Q: What is the target, and where does the binder sit?

A: It is a response regulator transcription factor from Verrucomicrobiota, possibly one domain of it. A helical minibinder of 92 residues lies against a site made mostly of helices and loops.

Q: The target sequence is: MPAETKKPIEVAIVEDNEALGESLQRVVESIPDARCIGVWGTAEEGLKKIDAFRPSIVLMDINLPGMSGIEATALLKRHLPEVQVIIVTVHREHEQIFDALKAGACGYLIKRSRAADVRQAILDVHSGGAPMSAEIARRVVEAFHQNAPKSEKDSETVSLSQRETSVAQLIAEGLANKEIADRLGISTETVRGHLKNIYEKLHVRSRTEAAVKYLDSVRHRNLPGG

The starting binder is: MNELRRRFRSLSPRQKFDYLVRFFLRMARIALRLGDRELYSRVIERFEQAVDIIENPPSEDPSEVSRRFDEIFEEFIELYREAVRKLRRRRR

Folding the sequences together gives this model.
Amino acid sequence: MPAETKKPIEVAIVEDNEALGESLQRVVESIPDARCIGVWGTAEEGLKKIDAFRPSIVLMDINLPGMSGIEATALLKRHLPEVQVIIVTVHREHEQIFDALKAGACGYLIKRSRAADVRQAILDVHSGGAPMSAEIARRVVEAFHQNAPKSEKDSETVSLSQRETSVAQLIAEGLANKEIADRLGISTETVRGHLKNIYEKLHVRSRTEAAVKYLDSVRHRNLPGG
Amino acid sequence: MNELRRRFRSLSPRQKFDYLVRFFLRMARIALRLGDRELYSRVIERFEQAVDIIENPPSEDPSEVSRRFDEIFEEFIELYREAVRKLRRRRR
């Protein structure tokens, strides 16, 4: 950090498990330029205190008695958009990840994270980042693909992702998996994973059926001249 | 904008990824607010490239990983300019 003009990073914690709340508080207090302004066991109580204290960062559990941490995050970001929310939870499920991030959370941590990882997450968020593991980031990509906004062009079938579309195009051109992998700069195992998803999404059982169904969908979309 | 580029370029590859996560989230929320499926898909695609790099780095050379993240960052800047222009039009 260059020149220091200080207010400390003020962190609030909303967590109904007292032992975990105390552990998180100790982690926050271990950061030289941070302090914990409070730990609250419900979102309802937490939101009132956060509104009063205006912390920089909130560590928010999802599974709280009463209002969920996801709903609390949405309300908080609507009232106090400058406050940054890091979700801390045991869950890695796609739906909760998407909902939390859509609600405005800037980070997502697993409760079993080490103290150093939690400290770094707070510092990164304060600096404008959003730490997450590669495993969580992959799930985020998948969750956001599944929750794309509806458009008038959503027709009969499930849309392929961009990567899946690229693979399907190359299948339709007759490339083997190795050639596809080389062309896209990915492994053949990754190509196989995309093929599995393509088959499931297009409801086909073979490479030939996938190629045919993809070509039919492209011809219908491309004929209107633009 | 030049100061933002300089800060980003000075970050470690891991820190660059963490910054791209935050940038992605901001952009995805804007695209959802706009209901703009094309912008949303392009934002996710660029972020997916960053995730691909973390999962399967193109080489063991961290400077190559860092350079790839710099390229994705520049693409996000271009998408951000598009998103802001669209938000201004909708509010007017």
């Amino acid at each position: 950090m260059p020149a220091e003009t200080k207010k400390p990073i003020e962190v609030a914690i909303v967590e109904d498990n007292e032992a975990l709340g105390e552990s998180l508080q100790r982690v926050v207090e271990s950061i030289p330029d941070a302090r914990c302004i409070g730990v609250w066991g419900t979102a309802e109580e937490g939101l009132k205190k956060i509104d009063a204290f205006r912390p920089s960062i909130v560590l928010m559990d999802i599974n709280l008695p009463g209002m969920s941490g996801i709903e609390a995050t949405a309300l908080l970001k609507r009232h106090l958009p400058e406050v940054q929310v890091i979700i801390v939870t045991v869950h890695r499920e796609h739906e909760q990840i998407f909902d939390a991030l859509k609600a405005g959370a800037c980070g997502y941590l697993i409760k079993r994270s080490r103290a150093a990882d939690v400290r770094q997450a707070i510092l990164d968020v304060h600096s404008g980042g959003a730490p997450m593991s590669a495993e969580i980031a992959r799930r985020v990509v998948e969750a956001f693909h599944q929750n794309a906004p509806k458009s008038e062009k959503d027709s009969e079938t499930v849309s392929l992702s961009q990567r899946e579309t690229s693979v399907a195009q190359l299948i339709a051109e007759g490339l083997a998996n190795k050639e596809i992998a080389d062309r896209l700069g990915i492994s053949t195992e990754t190509v196989r994973g995309h093929l599995k998803n393509i088959y499931e999404k297009l409801h086909v059982r073979s490479r030939t059926e996938a190629a045919v169904k993809y070509l039919d969908s492209v011809r219908h979309r491309n004929l209107p001249g633009g | 904008m030049n100061e933002l580029r300089r800060r980003f370029r000075s970050l470690s590859p891991r820190q660059k990824f963490d910054y791209l996560v935050r940038f992605f989230l901001r952009m995805a929320r804007i695209a959802l607010r706009l209901g703009d499926r094309e912008l949303y898909s392009r934002v996710i695609e660029r972020f997916e490239q960053a995730v691909d790099i973390i999962e399967n780095p193109p080489s063991e050379d961290p400077s190559e990983v860092s350079r790839r993240f710099d390229e994705i960052f520049e693409e996000f800047i271009e998408l951000y300019r598009e998103a802001v222009r669209k938000l201004r039009r909708r509010r007017r």

How should I read the swaps?

A: All structures and outcomes here are computed, so every binding effect is a prediction rather than a measurement. Each step is compared with the parent sequence, the best design so far, and only improvements carry forward.

Q: Would R29D/R37F loosen the binder's grip?

A: Yes, its predicted grip loosens greatly. Arg29 hydrogen-bonds to the backbone of target Leu101 and Ala105, and Arg37 pairs with target Asp154. The variant has no reliable placement, and neither swap can be blamed alone.

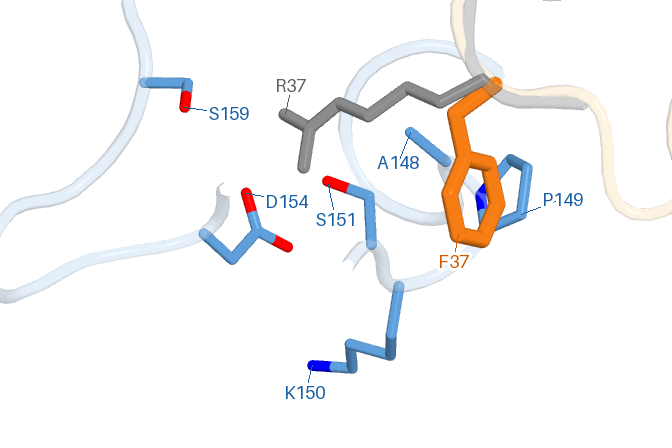
R37F laid onto the earlier pose, with the old side chain gray, the new one orange and target residues, including Pro149 and Asp154, blue. Only one of the repeated predictions is pictured each time, with dashes for its possible hydrogen bonds; some don't hold up in repeat predictions, and the text doesn't count them.

Q: Is R14E/R37E beneficial, detrimental or neutral?

A: Neutral, as modelled. Position 14 makes no lasting contact either way. Glu37 still touches target Pro149 but puts a like charge near Asp154, suggesting the salt bridge is dispensable here.

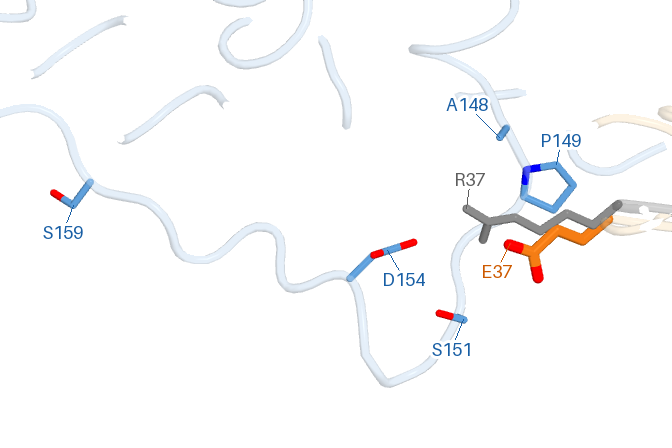
R37E beside target Pro149 and Asp154.

Q: What is the verdict on F24I/E45T?

A: Unfavourable; predicted binding goes down. Phe24 rests against target Val140 and Phe144, and the smaller isoleucine loses both. That is the likely cause, since position 45 has no stable contact before or after, though the swaps are not separated.

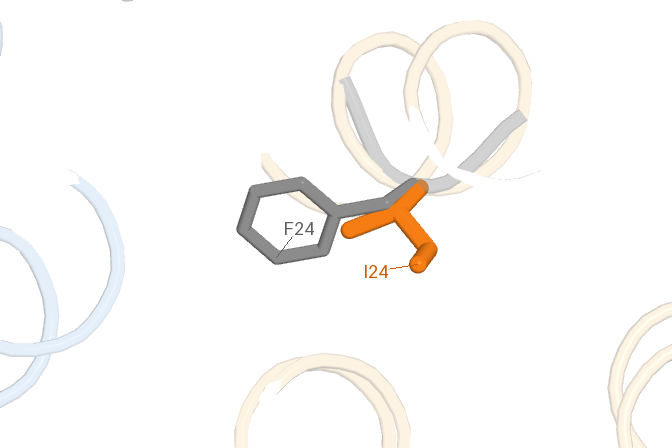
F24I, with the old binder laid onto the new pose and no target residue close enough to draw.

Q: Would R22G mature affinity?

A: No, computed affinity stays flat. Arg22 lies along the target's Gly128 to Ala130 loop and hydrogen-bonds to the Gly129 backbone. Glycine only grazes Ala130, so those contacts apparently add little.

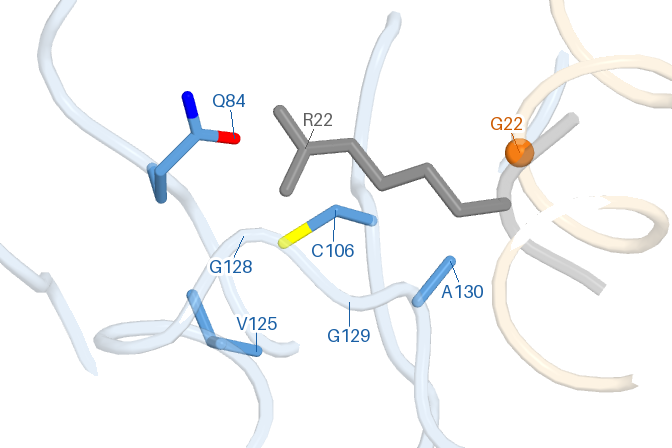
R22G beside target Gly128, Gly129 and Ala130.

Q: What would you expect from Y40L?

A: Expect weaker binding. Tyr40 hydrogen-bonds to the backbone of target Phe144 and nestles against that residue, Asn147, Ala148 and Pro149. Leucine keeps only the Phe144 packing, and binder Arg29, Leu32 and Ile44 also lose contacts. Tyrosine's reach and hydroxyl probably both help.

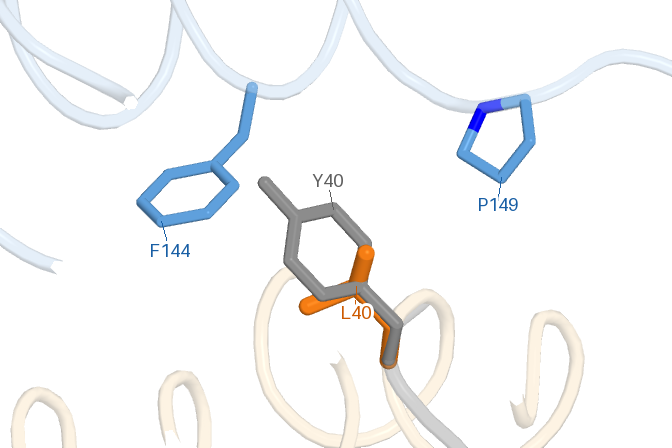
Y40L near target Phe144 and Pro149, with the old binder laid onto the new pose.

Q: Would R22Q be worth keeping?

A: Not especially; predicted binding barely changes. Glutamine stays against target Gly129 and Ala130 without arginine's hydrogen bond, again suggesting a tolerant position.

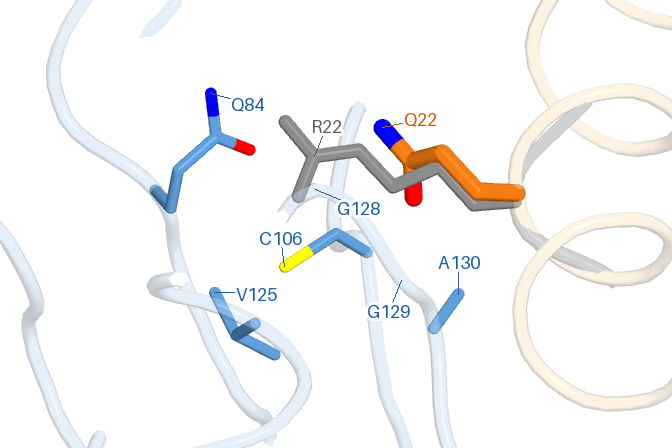
R22Q beside target Gly129 and Ala130.

Q: Would Y19R/R29F lose grip?

A: No, its modelled grip tightens, and it becomes the parent sequence. Tyr19 has no lasting contact, whereas Arg19 hydrogen-bonds to the backbone of target Ser127 and Gly128. Phe29 trades arginine's backbone bonds for packing against target Phe98, Leu101, Lys102 and Phe144, a largely nonpolar patch that should suit a ring. Binder Arg14 also gains a salt bridge to target Asp124, while binder Glu48 loses its bond to target His145. Either swap, or both, could supply the gain.

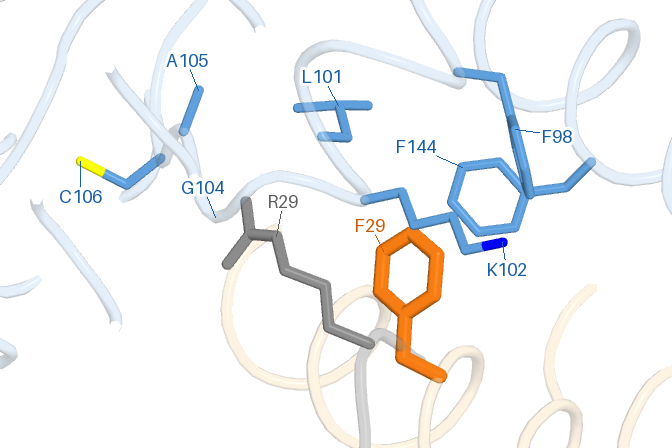
R29F among target Phe98, Leu101, Lys102 and Phe144.

Q: Which label fits F47P?

A: Strongly detrimental, by prediction. Both residues touch target Val141, but proline lacks the amide hydrogen a helix needs and may distort the binder's third helix. Binder Arg14 also loses its target contacts.

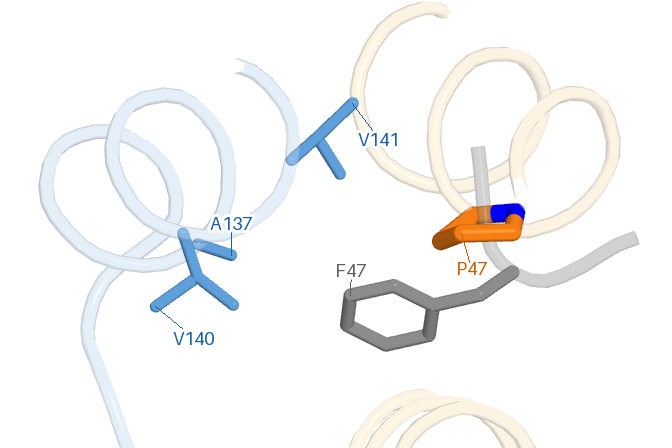
F47P beside target Ala137, Val140 and Val141.

Q: How would you judge R37M/E45I?

A: Unfavourable; computed binding falls. In this parent, Arg37 hydrogen-bonds to the backbone of target Pro149, which methionine merely rests against. Position 45 remains uninvolved. Given the earlier tolerance of Glu37, the contacts do not clearly explain the decline.

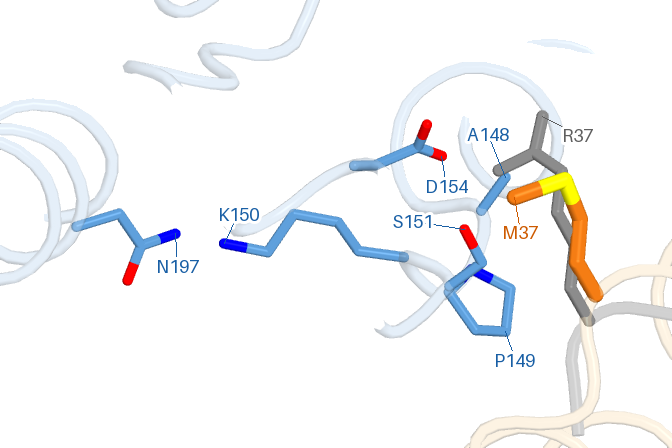
R37M near target Pro149 and Asp154.

Q: Is R22S/E48F affinity-maturing?

A: No, it sharply erodes predicted affinity. Ser22 gives up hydrogen bonds to target Gln84 and Gly129. Phe48 still touches target Val141 but loses glutamate's salt bridge to Arg138, and binder residues 14, 18 and 19 shed some packing. Position 22's earlier tolerance points toward E48F, without proving it.

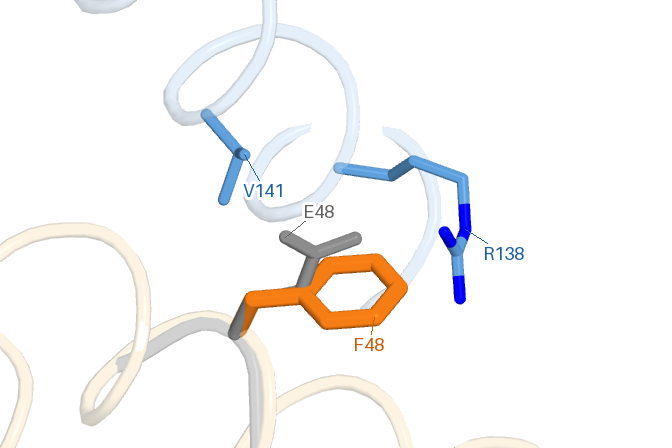
E48F near target Arg138 and Val141, with the old binder laid onto the new pose.

Q: What should I expect from D18M?

A: Expect roughly unchanged binding. Methionine removes a negative charge near target Asp124, keeps the backbone-to-backbone bond with Ala130 and shifts some packing from Gly129 to Pro131. Relieving that repulsion seems insufficient by itself.

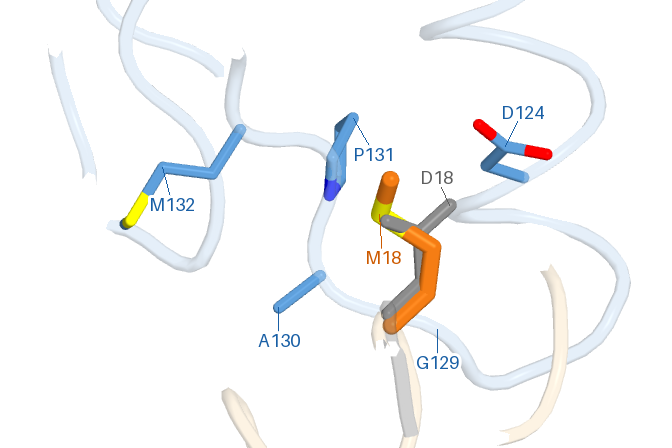
D18M near target Asp124, Ala130 and Pro131.

Q: Is V21M/R22H worth adopting?

A: No, modelled binding declines. Met21 keeps valine's contacts with target Ala130 and Met132 and adds Val140, while His22 loses arginine's hydrogen bonds. Binder Asp18 and Arg19 lose packing against the target loop, so crowding is possible, but neither swap is isolated.

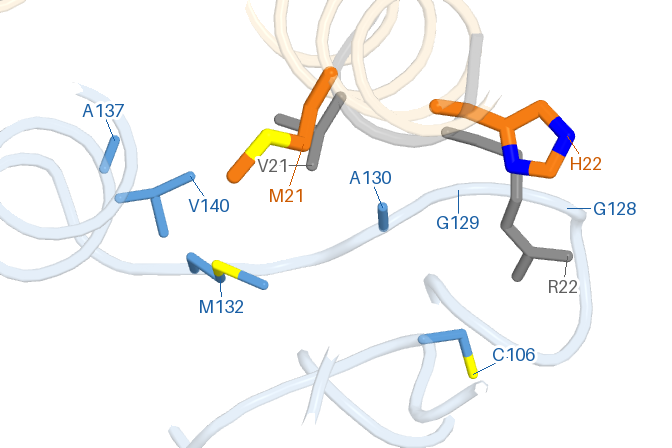
V21M/R22H near target Gly128, Ala130, Met132 and Val140.

Q: Would I44H/V51Y weaken the grip?

A: Yes, severely, in the prediction. Ile44 sits against target Phe144 and His145, and Val51 against target Ala137 and Arg138. A more polar histidine and a bulky tyrosine may fit poorly there, but the variant's placement is too uncertain to tell.

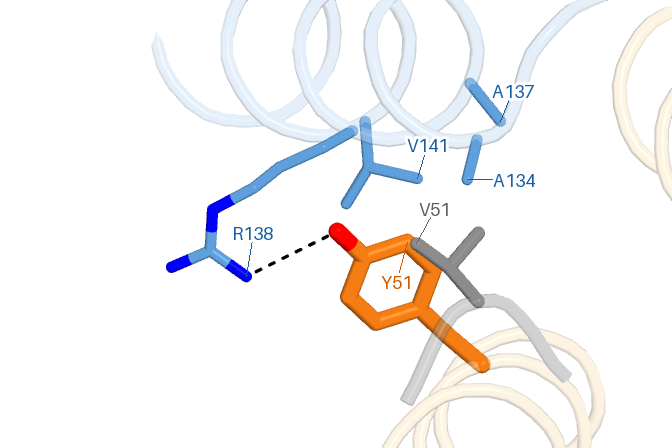
V51Y near target Ala137, Arg138 and Val141.

Q: How would you label D18S?

A: Beneficial, as predicted, and it joins the parent sequence. Serine removes the like charge near target Asp124, keeps the backbone-to-backbone bond with Ala130 and adds a side-chain hydrogen bond to that backbone. Since methionine also removes the charge without benefit, serine's hydroxyl or small size probably makes the difference.

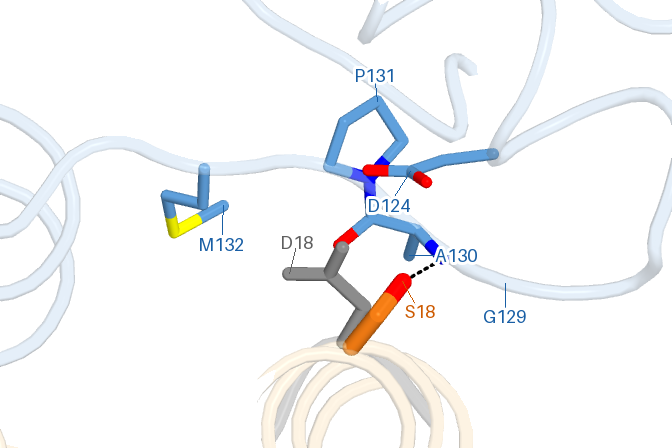
D18S near target Asp124 and Ala130.

Q: What verdict does G35Q get?

A: Neutral; computed binding is flat. This binder loop glycine only brushes target Pro149, and glutamine adds just a glancing touch on Lys150. Binder Arg19 loses its bond to target Gly128 at no evident cost.

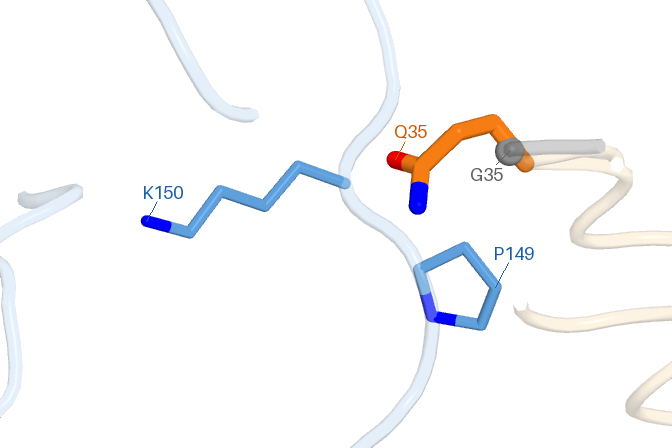
G35Q near target Pro149 and Lys150.

Q: Does Y80Q mature affinity?

A: No, predicted affinity holds level. Neither residue engages the target from this spot in the binder's fourth helix.

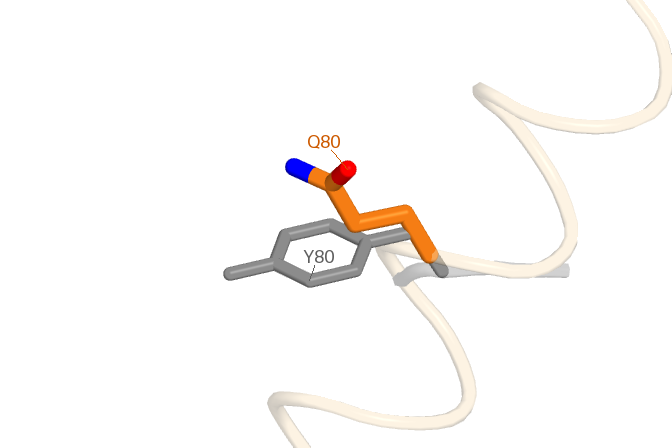
Y80Q, with no target residue close enough to draw.

Q: What do you expect of E71A?

A: Expect about the same binding. This fourth-helix position also lacks stable target contact either way, and new packing between binder Glu55 and target Arg138 brings no clear benefit.

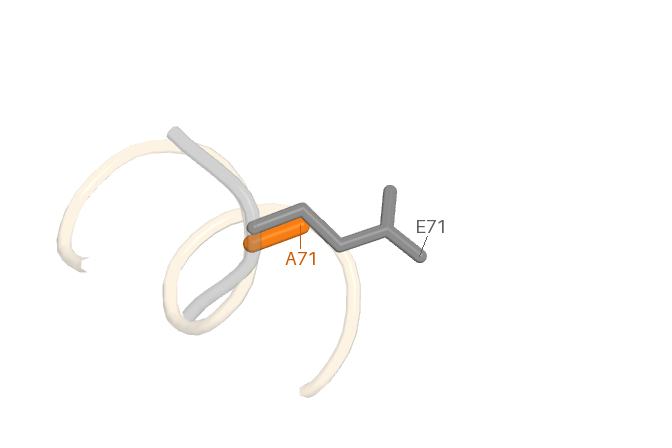
E71A, with no target residue near enough to show.

Q: Would you keep R22K?

A: No; modelled binding hardly moves. Lysine replaces arginine's bonds to target Gln84 and Gly129 with one to the Gly128 backbone and leans on Gly129, apparently an even trade.

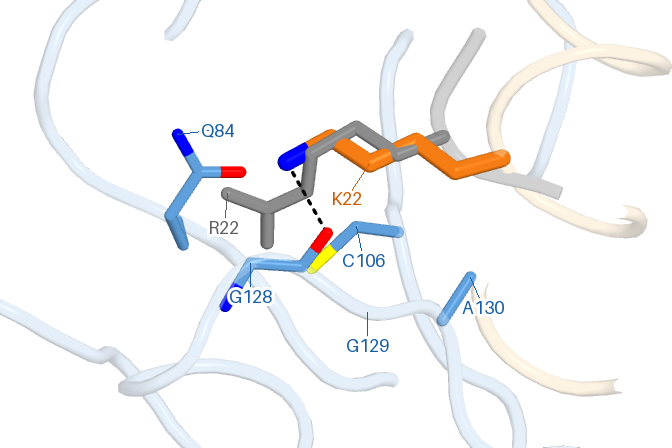
R22K near target Gln84, Gly128 and Gly129.

Q: Which design is best overall?

A: The one carrying D18S/Y19R/R29F, predicted to be far better than the start: MNELRRRFRSLSPRQKFSRLVRFFLRMAFIALRLGDRELYSRVIERFEQAVDIIENPPSEDPSEVSRRFDEIFEEFIELYREAVRKLRRRRR

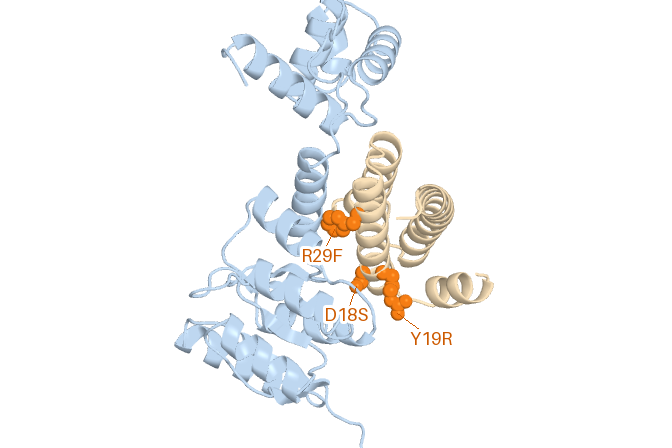
The final complex, with the target pale blue, the binder pale orange and the D18S/Y19R/R29F side chains as orange spheres.

Q: What does this target want from a binder?

A: The predictions favor a nonpolar face on the binder's second and third helices. Aromatic Phe24, Phe29 and Tyr40 gather around target Phe144 with Leu25 and Ile44, while binder Val21, Phe47 and Val51 cover target Met132, Val141 and Ala137.

At the edges they favor polar partners: a small hydrogen-bonding Ser18 for target Ala130, Arg19 for the backbone of target Ser127 and Gly128, and acidic Glu48, Asp52 and Glu55 for target Arg138. Arg19 and Phe29 are supported only as a pair. Binder positions 22, 35, 71 and 80 tolerate the single swaps tried.

The predictions argue against proline at binder position 47 and leucine at 40. Less certainly, because those swaps come in pairs, they discourage shrinking Phe24, putting an acid at 29, removing Glu48's charge, or placing bulkier or more polar residues at 21, 44 and 51.